# Side chains at a nanobody interface with a YgiT-type zinc finger protein

Our target was a bacterial YgiT-type zinc finger domain-containing protein.

Target sequence: MKPTDPASCPLCGGRQESGTTTFTAELGFGVVVIRNVPARICQQCGEAWIDDAVAEALERRVNDARVQRQQVAVFAM

Starting nanobody sequence: QVQLQESGGGLVQAGGSLRLSCAASGRTSSISSMGWFRQAPGKEREFVAAVNIIYGRTYNADSVKGRFTISRDNAKNTVSLQMNSLKPEDTAVYYCAAVVRDIRTGSQEIYWGQGTQVTVSS

A model of the two together, with the target as the first chain:
């Protein structure tokens, strides 16, 4: 594990590569699916890591769907 | 907001086997991965094995490949580490870890257990 390398996976220390992931949020009354979410994909453990700016964008999309009470919402980034 | 409880550690002779378990409690629906790390005295903590909870894929460090198997019990938010062909070099405190993804924002956080001692005698 490379403890100080910012490109290292926070869980396992493995090498990360740029990629995308699918994010799903369950609202109870509906579901939001957001495709093509930019992420760093750990090549050792497979976990997808999302930057804070991307996470903020996801939160905005989910909150919009919640306020509008959408039963199914699918977005792409 | 996630608590992890390890069990199954102990003393075993070289060549023997142990099975570790880690039970997650609290807000467990947001766990995306679980795994095991270990730390021997005077050494840095090192990755042992992990499982992606969503897809079920497992990953092992090269040093334990073929000897250790991580598995998941879907019904109980529990992961286990089957450790076979144990060597004195496997002696360490073994820690369970979980990656929690906030479903509102996608933000991630790692939670750690308190550890369980594994001692392999020659």
């Amino acid at each position: 594990m490379k403890p100080t390398d910012p490109a290292s996976c926070p869980l396992c220390g493995g090498r990360q590569e740029s990629g995308t992931t699918t994010f799903t949020a369950e609202l109870g009354f509906g579901v939001v699916v957001i495709r093509n979410v930019p992420a760093r994909i750990c090549q050792q453990c497979g976990e997808a890591w999302i930057d804070d700016a991307v996470a903020e964008a996801l939160e905005r999309r989910v909150n919009d769907a919640r306020v509008q009470r959408q039963q199914v919402a699918v977005f792409a980034m | 907001q996630v608590q992890l409880q390890e069990s199954g550690g102990g003393l075993v002779q070289a060549g023997g086997s142990l099975r570790l378990s880690c039970a997650a409690s609290g807000r467990t629906s947001s766990i995306s991965s679980m795994g095991w790390f270990r730390q021997a005295p005077g050494k840095e903590r090192e990755f042992v094995a992990a499982v992606n909870i969503i897809y079920g894929r497992t990953y092992n460090a090269d040093s334990v490949k073929g000897r250790f198997t991580i598995s998941r019990d879907n019904a109980k938010n529990t992961v286990s580490l089957q450790m076979n062909s144990l060597k004195p070099e496997d002696t360490a405190v073994y820690y369970c870890a979980a990656v929690v993804r906030d479903i509102r924002t996608g933000s991630q956080e790692i939670y750690w257990g308190q550890g369980t001692q594994v001692t392999v005698s020659s």

Nothing was measured: every structure and outcome here was a computed prediction.

## Y59W/V99K

We began with two replacements in the binder. Tyr59, in CDR2, had rested against target Gln44, Cys45 and Gly46, and Val99, in CDR3, against target Leu11, Glu47 and Trp49. In the Y59W/V99K mutant, the predicted hold on the target was weaker.

No reliable binding geometry emerged. A charge beside nonpolar target residues or an oversized ring could have been responsible. The starting design remained the current lead.

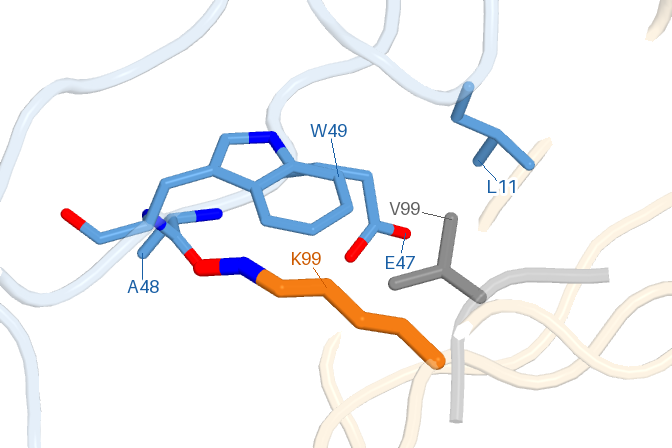
V99K is shown with the old side chain in gray, the new one in orange, and target Leu11, Glu47, Ala48 and Trp49 in blue. Each close-up shows one of several predicted models, with close polar atoms joined by dashes; the text follows the consensus of the predictions, so the two can differ.

## S33T

Binder Ser33, in CDR1, had hydrogen-bonded to target Glu47. The takeaway for S33T was that predicted binding improved greatly, and this mutant became the current lead.

Thr33 made the same bond, so the contacts alone did not explain the gain. Its extra methyl group may have steadied the hydroxyl facing the carboxylate.

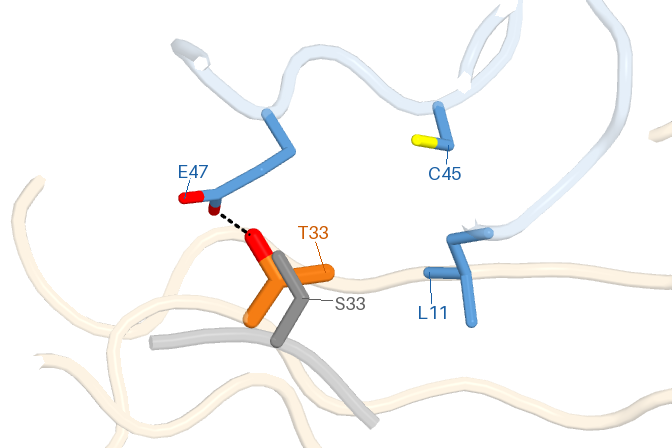
S33T is shown with target Leu11, Cys45 and Glu47.

## V99N/I110F

In the binder's CDR3, Val99 had touched target Leu11, Glu47 and Trp49, while Ile110 had touched target Pro10, Leu11 and Trp49. With V99N/I110F, the binder was predicted to grip far worse, and neither replacement was kept.

The mutant could not be placed on the target with confidence. This largely nonpolar patch may have been a poor match for the polar amide, the bulky ring or both.

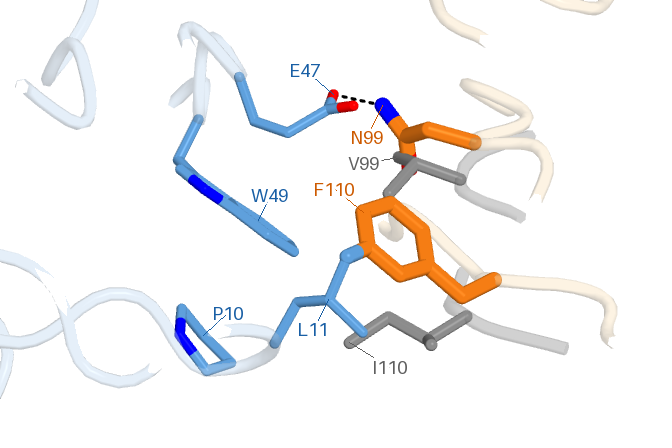
V99N/I110F is shown with target Pro10, Leu11, Glu47 and Trp49.

## R104Y

Binder Arg104, in CDR3, had only grazed Glu59 on a target helix. Our calculations indicated that R104Y was roughly neutral toward complex formation, so the current lead kept arginine.

Tyr104 lay against target Leu27 and Val62, and binder Thr105 reached target Glu59. Added contacts, then, did not guarantee a better design.

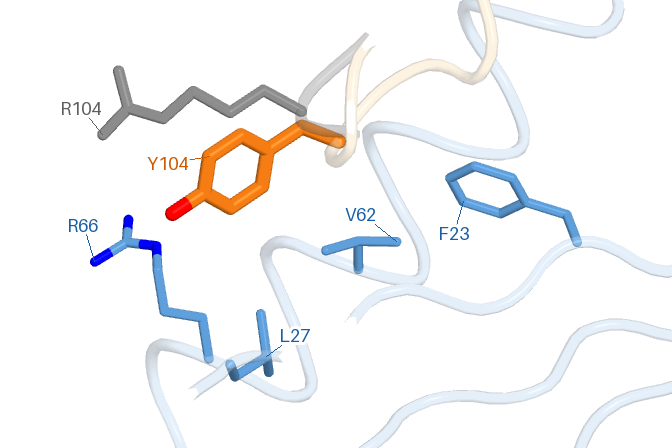
R104Y is shown with target Phe23, Leu27, Val62 and Arg66.

## V99I

This replacement added a single carbon to binder Val99, which had sat against target Leu11, Glu47 and Trp49. V99I was predicted to be strongly affinity-reducing, and valine stayed.

There was no trustworthy complex to inspect. Since isoleucine is also nonpolar, the likeliest reading was a site with little tolerance for a different size or shape, consistent with the lysine and asparagine mutants.

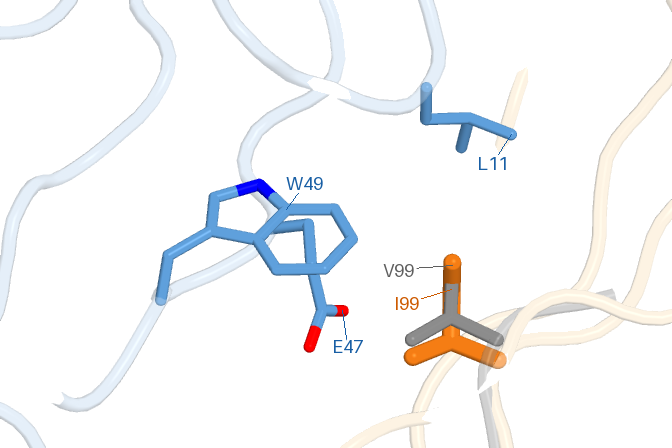
V99I is shown with target Leu11, Glu47 and Trp49.

## G106F/S107K

Further along the binder's CDR3, Gly106 had brushed target Phe23 and Ala55, and Ser107 had brushed that same alanine. The expected effect of G106F/S107K on affinity was beneficial, and both replacements entered the current lead.

Phe106 nestled against Phe23 on a target strand and Leu58, Glu59 and Val62 on the helix, while Lys107 met target Asp52. Binder Arg101 gained contact with target Phe23 but lost its salt bridge to Glu47 and its bond to the Ala48 backbone. Covering nonpolar surface with a ring plausibly helped, although neither replacement was tested alone.

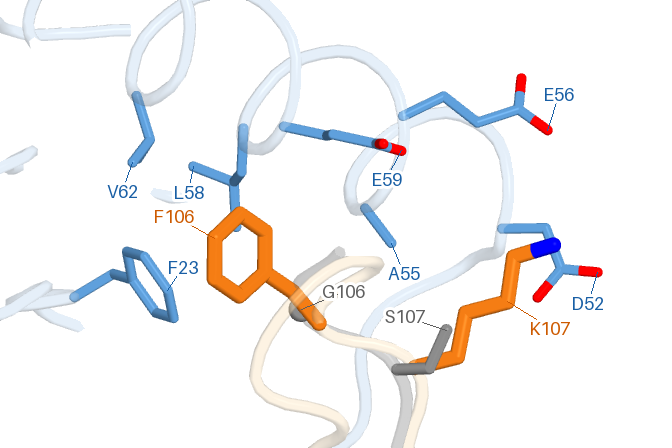
G106F/S107K is shown with target Phe23, Asp52, Ala55, Leu58, Glu59 and Val62.

## I53F/D102S

Neither binder Ile53, in CDR2, nor Asp102, in CDR3, had made lasting contact with the target. In the I53F/D102S mutant, the modelled hold was weaker, and the current lead stood.

The new residues made no lasting contact either. Binder Arg101 recovered its links to target Glu47 and Ala48, and binder Phe106 reached target Ala55, while binder Lys107 left target Asp52. These mixed shifts did not explain the decline.

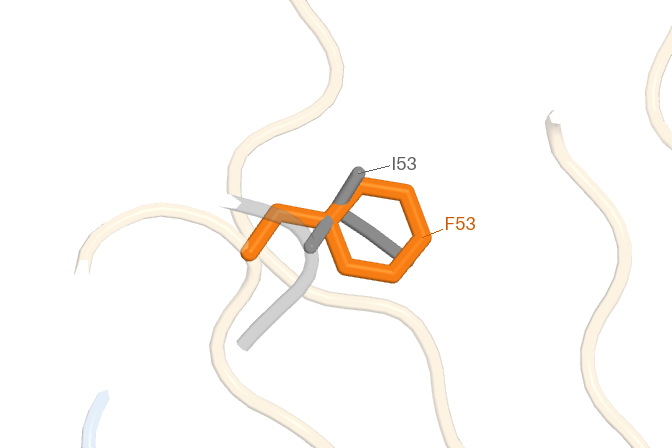
I53F is shown with no target residue near enough to draw.

## Y59L/F106Y

Binder Tyr59 had spanned target Gln44, Cys45 and Gly46, and binder Phe106 had covered target Phe23, Leu58, Glu59 and Val62. For Y59L/F106Y, the takeaway was that predicted binding deteriorated, and the pair was dropped.

Tyr106 kept the same partners, and binder Lys107 gained a salt bridge to target Glu56. Leu59, however, reached only target Gln44, and binder Phe47 and Ala50 both lost target Cys45. Thinner packing there may have been the cost, though the new hydroxyl at 106 could also have contributed.

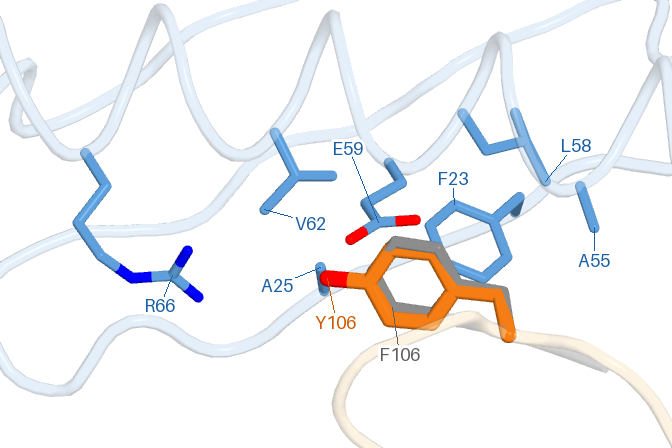
F106Y is shown with target Phe23, Leu58, Glu59 and Val62.

## Y55E

Binder Tyr55, in CDR2, had made only glancing contact with target Thr22. With Y55E, the binder was expected to grip about the same, and the replacement was not carried forward.

Glu55 found no steady partner, while binder Arg101 regained its bond to the target's Ala48 backbone. Position 55 seemed too peripheral to matter much.

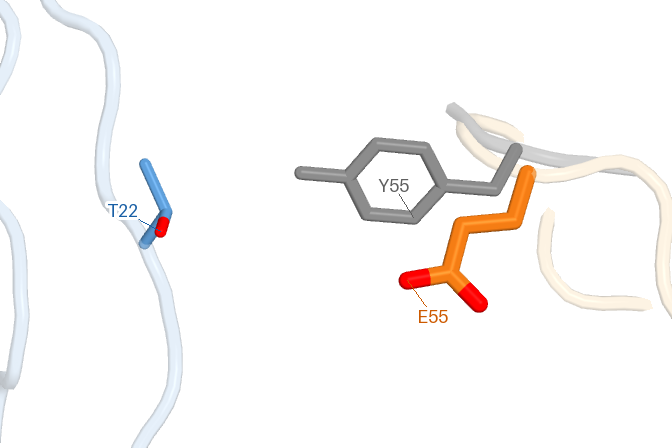
Y55E is shown with target Thr22.

## T33A

Binder Thr33 had offered a hydrogen bond to target Glu47. Our calculations indicated that T33A strongly disfavored complex formation, so threonine stayed.

Ala33, having no hydroxyl, merely skimmed the glutamate. Together with the serine comparison, this suggested that the site rewarded both threonine's hydrogen bond and its branched shape.

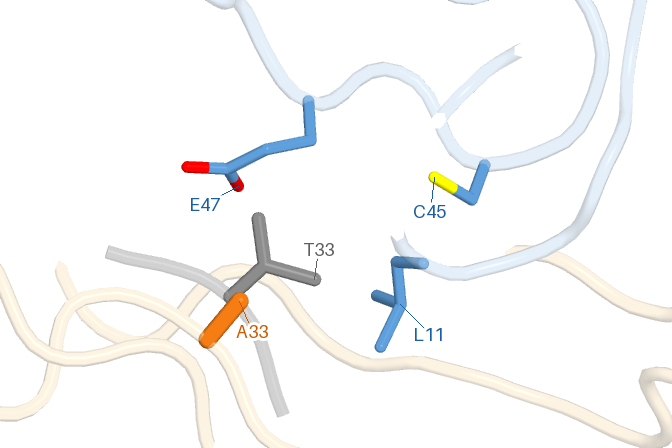
T33A is shown with target Leu11, Cys45 and Glu47.

## G56D/D102S

Binder Gly56, in CDR2, and Asp102, in CDR3, had both lacked a steady target partner. G56D/D102S was predicted to be affinity-enhancing and became the current lead.

Asp56 made no lasting contact, and Ser102 only grazed target Phe23. Elsewhere, binder Asn52 gained a hydrogen bond to the target's Gly46 backbone, and binder Arg101 bonded to target Thr21 and the Thr22 backbone. The benefit therefore looked indirect, perhaps through loop positioning. D102S had also appeared in a losing pair, but neither replacement was isolated, so neither could take the credit.

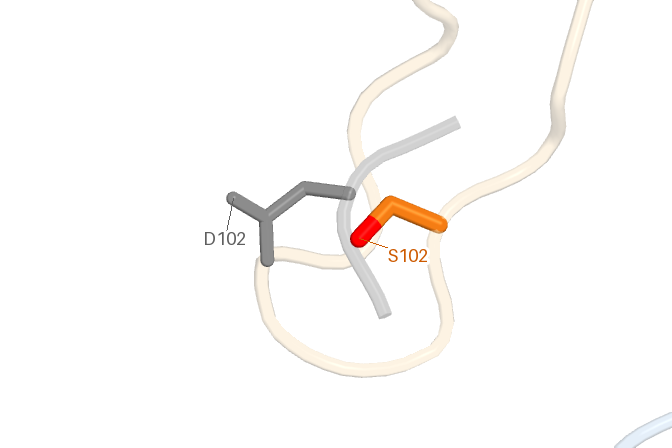
D102S is shown with no target residue close enough to draw.

## Y59N/S102V

Binder Tyr59 had lain across target Gln44, Cys45 and Gly46, and binder Ser102 had just reached target Phe23. The computed effect of Y59N/S102V on affinity was detrimental, and the current lead was unchanged.

Asn59 touched only target Gln44, bonding to its backbone, and Val102 had no steady partner. Binder Arg101 lost its bonds to target Thr21 and Thr22, and binder Ile103 lost target Phe23. Losing the ring, disturbing CDR3 or both may have outweighed packing gained elsewhere.

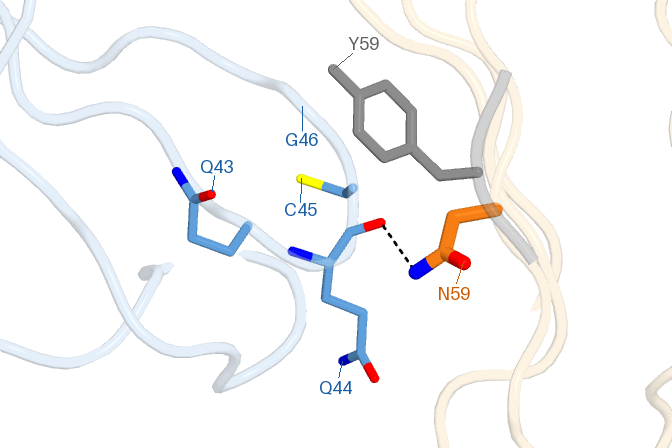
Y59N is shown with target Gln43, Gln44, Cys45 and Gly46.

## I54Q/F106N

Binder Ile54, in CDR2, had skimmed target Thr21 and Thr22, while binder Phe106 had bridged target Phe23 and the helix. In the I54Q/F106N mutant, the predicted hold was much weaker, and both replacements were discarded.

Gln54 bonded to the target's Thr22 backbone, but Asn106 touched only target Ala55, and binder Arg101 lost its polar links to target Thr21, Thr22 and Glu47. Uncovering the nonpolar patch probably hurt, and Gln54 may also have competed with the arginine.

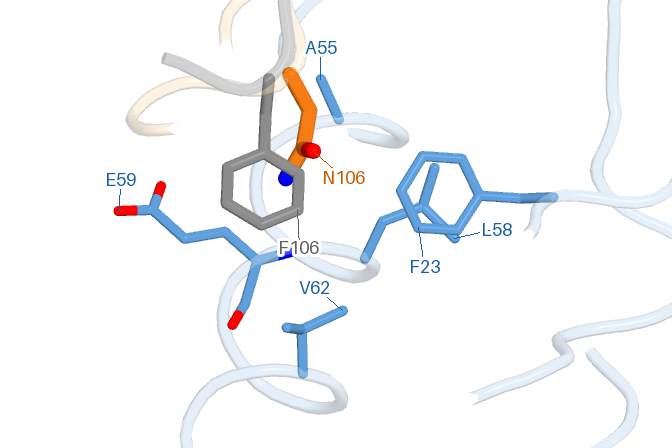
F106N is shown with target Phe23, Ala55, Leu58, Glu59 and Val62.

## T33G/Q108I

Binder Thr33 and Gln108 had both hydrogen-bonded to target Glu47. Gln108, in CDR3, had also bonded to the backbone of target Ala48 and Ile50 and leaned on Trp49. With T33G/Q108I, the modelled grip was far worse, and the current lead stood.

Gly33 lost steady contact, and Ile108 touched target Glu47 and Trp49 without hydrogen bonds. Binder Ser32 and Asn52 lost their bonds too. The unravelling of this polar network was the likely cause.

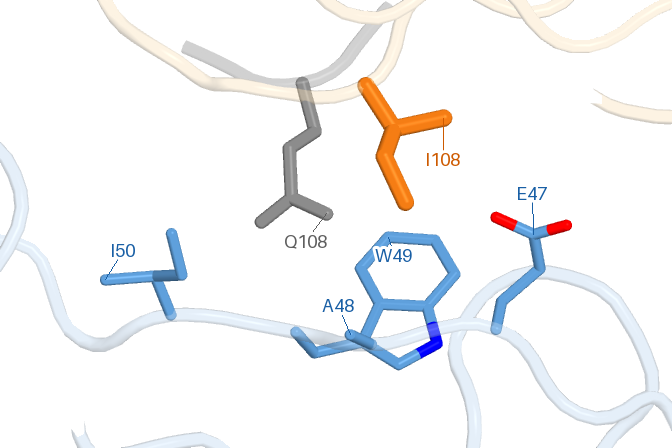
Q108I is shown with target Glu47, Ala48, Trp49 and Ile50.

## I103H/Q108M

In the binder's CDR3, Ile103 had rested on target Phe23 and Ala25, and Gln108 had engaged the target from Glu47 to Ile50. The takeaway for I103H/Q108M was that predicted binding deteriorated sharply, so neither was kept.

His103 had no lasting contact, and Met108 touched target Glu47 and Trp49 but could not supply an amide's hydrogen bonds. Binder Arg101 lost its bonds to target Thr21 and Thr22, and binder Lys107 its salt bridge to target Asp52. Either replacement could have done the damage.

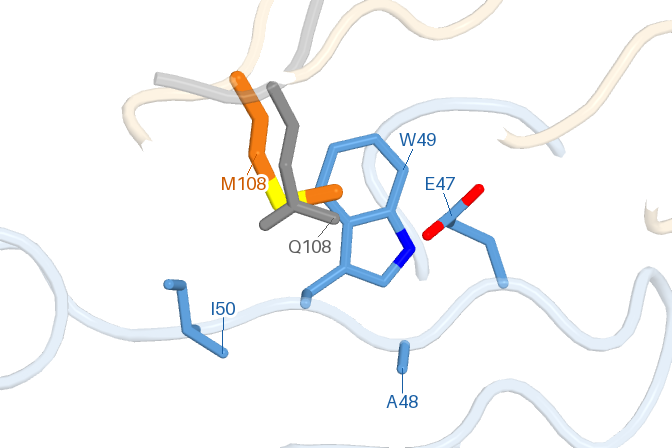
Q108M is shown with target Glu47, Ala48, Trp49 and Ile50.

## Q108S

Here binder Gln108, with its bonds to target Glu47 and the Ala48 and Ile50 backbone, was replaced alone. Our calculations indicated that Q108S strongly disfavored complex formation, and glutamine stayed.

Ser108 retained only the contact with target Trp49. Serine apparently lacked the reach, just as isoleucine and methionine had lacked the polar tip.

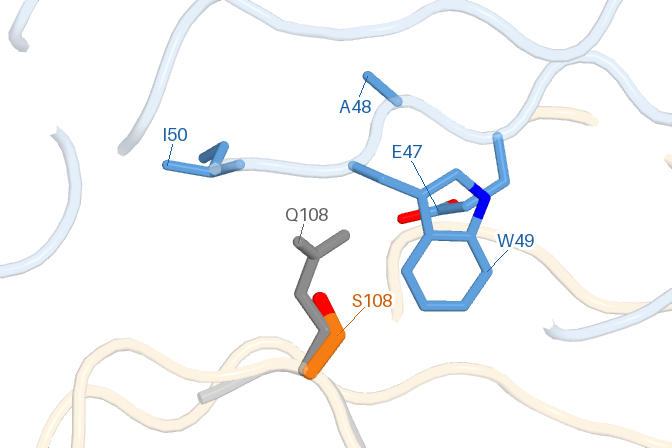
Q108S is shown with target Glu47, Ala48, Trp49 and Ile50.

## S30A/S32T

In the binder's CDR1, Ser30 had made no steady contact, whereas Ser32 had hydrogen-bonded to target Glu47. S30A/S32T was predicted to be affinity-reducing and was set aside.

Ala30 found no partner and Thr32 kept the bond, but binder Thr33 lost its packing against target Glu47. Binder Arg101 traded its bonds to target Thr21 and Thr22 for one to the Ala48 backbone. Despite added packing elsewhere, the pair may have unsettled the arrangement around the glutamate.

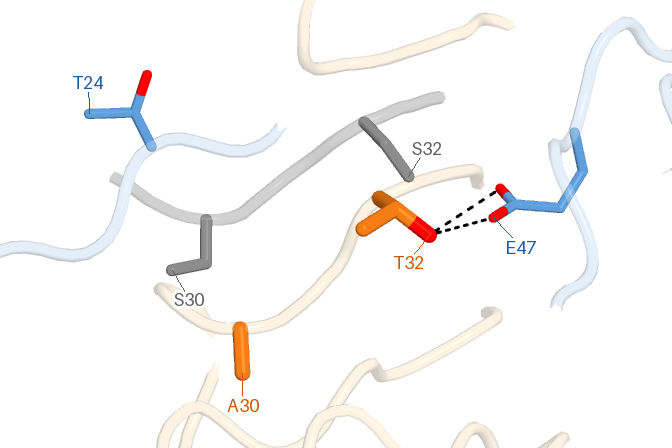
S30A/S32T is shown with target Thr24 and Glu47.

## S32R/T33H

Binder Ser32 and Thr33 had each hydrogen-bonded to target Glu47. The expected effect of S32R/T33H on affinity was severely detrimental, and the current lead was retained.

His33 still bonded to the glutamate, but Arg32 had no steady partner. Binder Ala50 lost target Cys45, and binder Asn52 and Arg101 lost their respective bonds to target Gly46 and Thr21. One or both larger side chains probably fitted poorly.

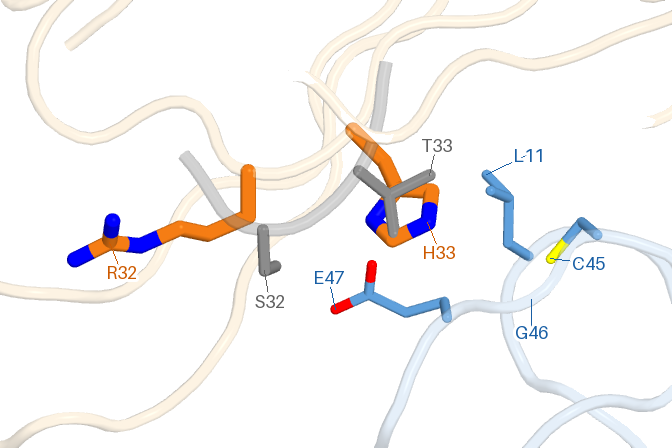
S32R/T33H is shown with target Leu11, Cys45, Gly46 and Glu47.

## S33T/G56D/D102S/G106F/S107K

The best design overall carried these replacements. It was predicted to bind far better than the starting nanobody, with a confidently modelled interface.

Final sequence: QVQLQESGGGLVQAGGSLRLSCAASGRTSSISTMGWFRQAPGKEREFVAAVNIIYDRTYNADSVKGRFTISRDNAKNTVSLQMNSLKPEDTAVYYCAAVVRSIRTFKQEIYWGQGTQVTVSS

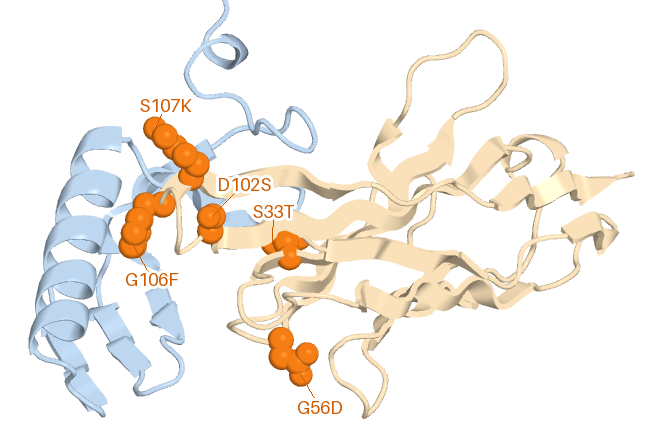
The final complex is shown with the target in pale blue, the binder in pale orange and the side chains that differ from the start as orange spheres.

So what did this target want from a binder? The predictions favored a polar network around target Glu47: serine at binder position 32, threonine at 33, and glutamine at 108, long enough to reach the target backbone. Binder Arg101 and Asn52 joined that network, though neither was varied.

Around it, they favored well-fitted packing: valine at 99 and isoleucine at 110 beside target Trp49, tyrosine at 59 across target Gln44 to Gly46, isoleucine at 103 on target Phe23, and phenylalanine at 106 between that residue and the helix, with lysine at 107 near target Asp52. Apart from valine, these preferences rested on paired replacements.

The predictions argued against enlarging binder Val99, removing the hydroxyl at 33 or the amide at 108 and, less directly, against crowding positions 32 and 33 or giving up the rings at 59 and 106.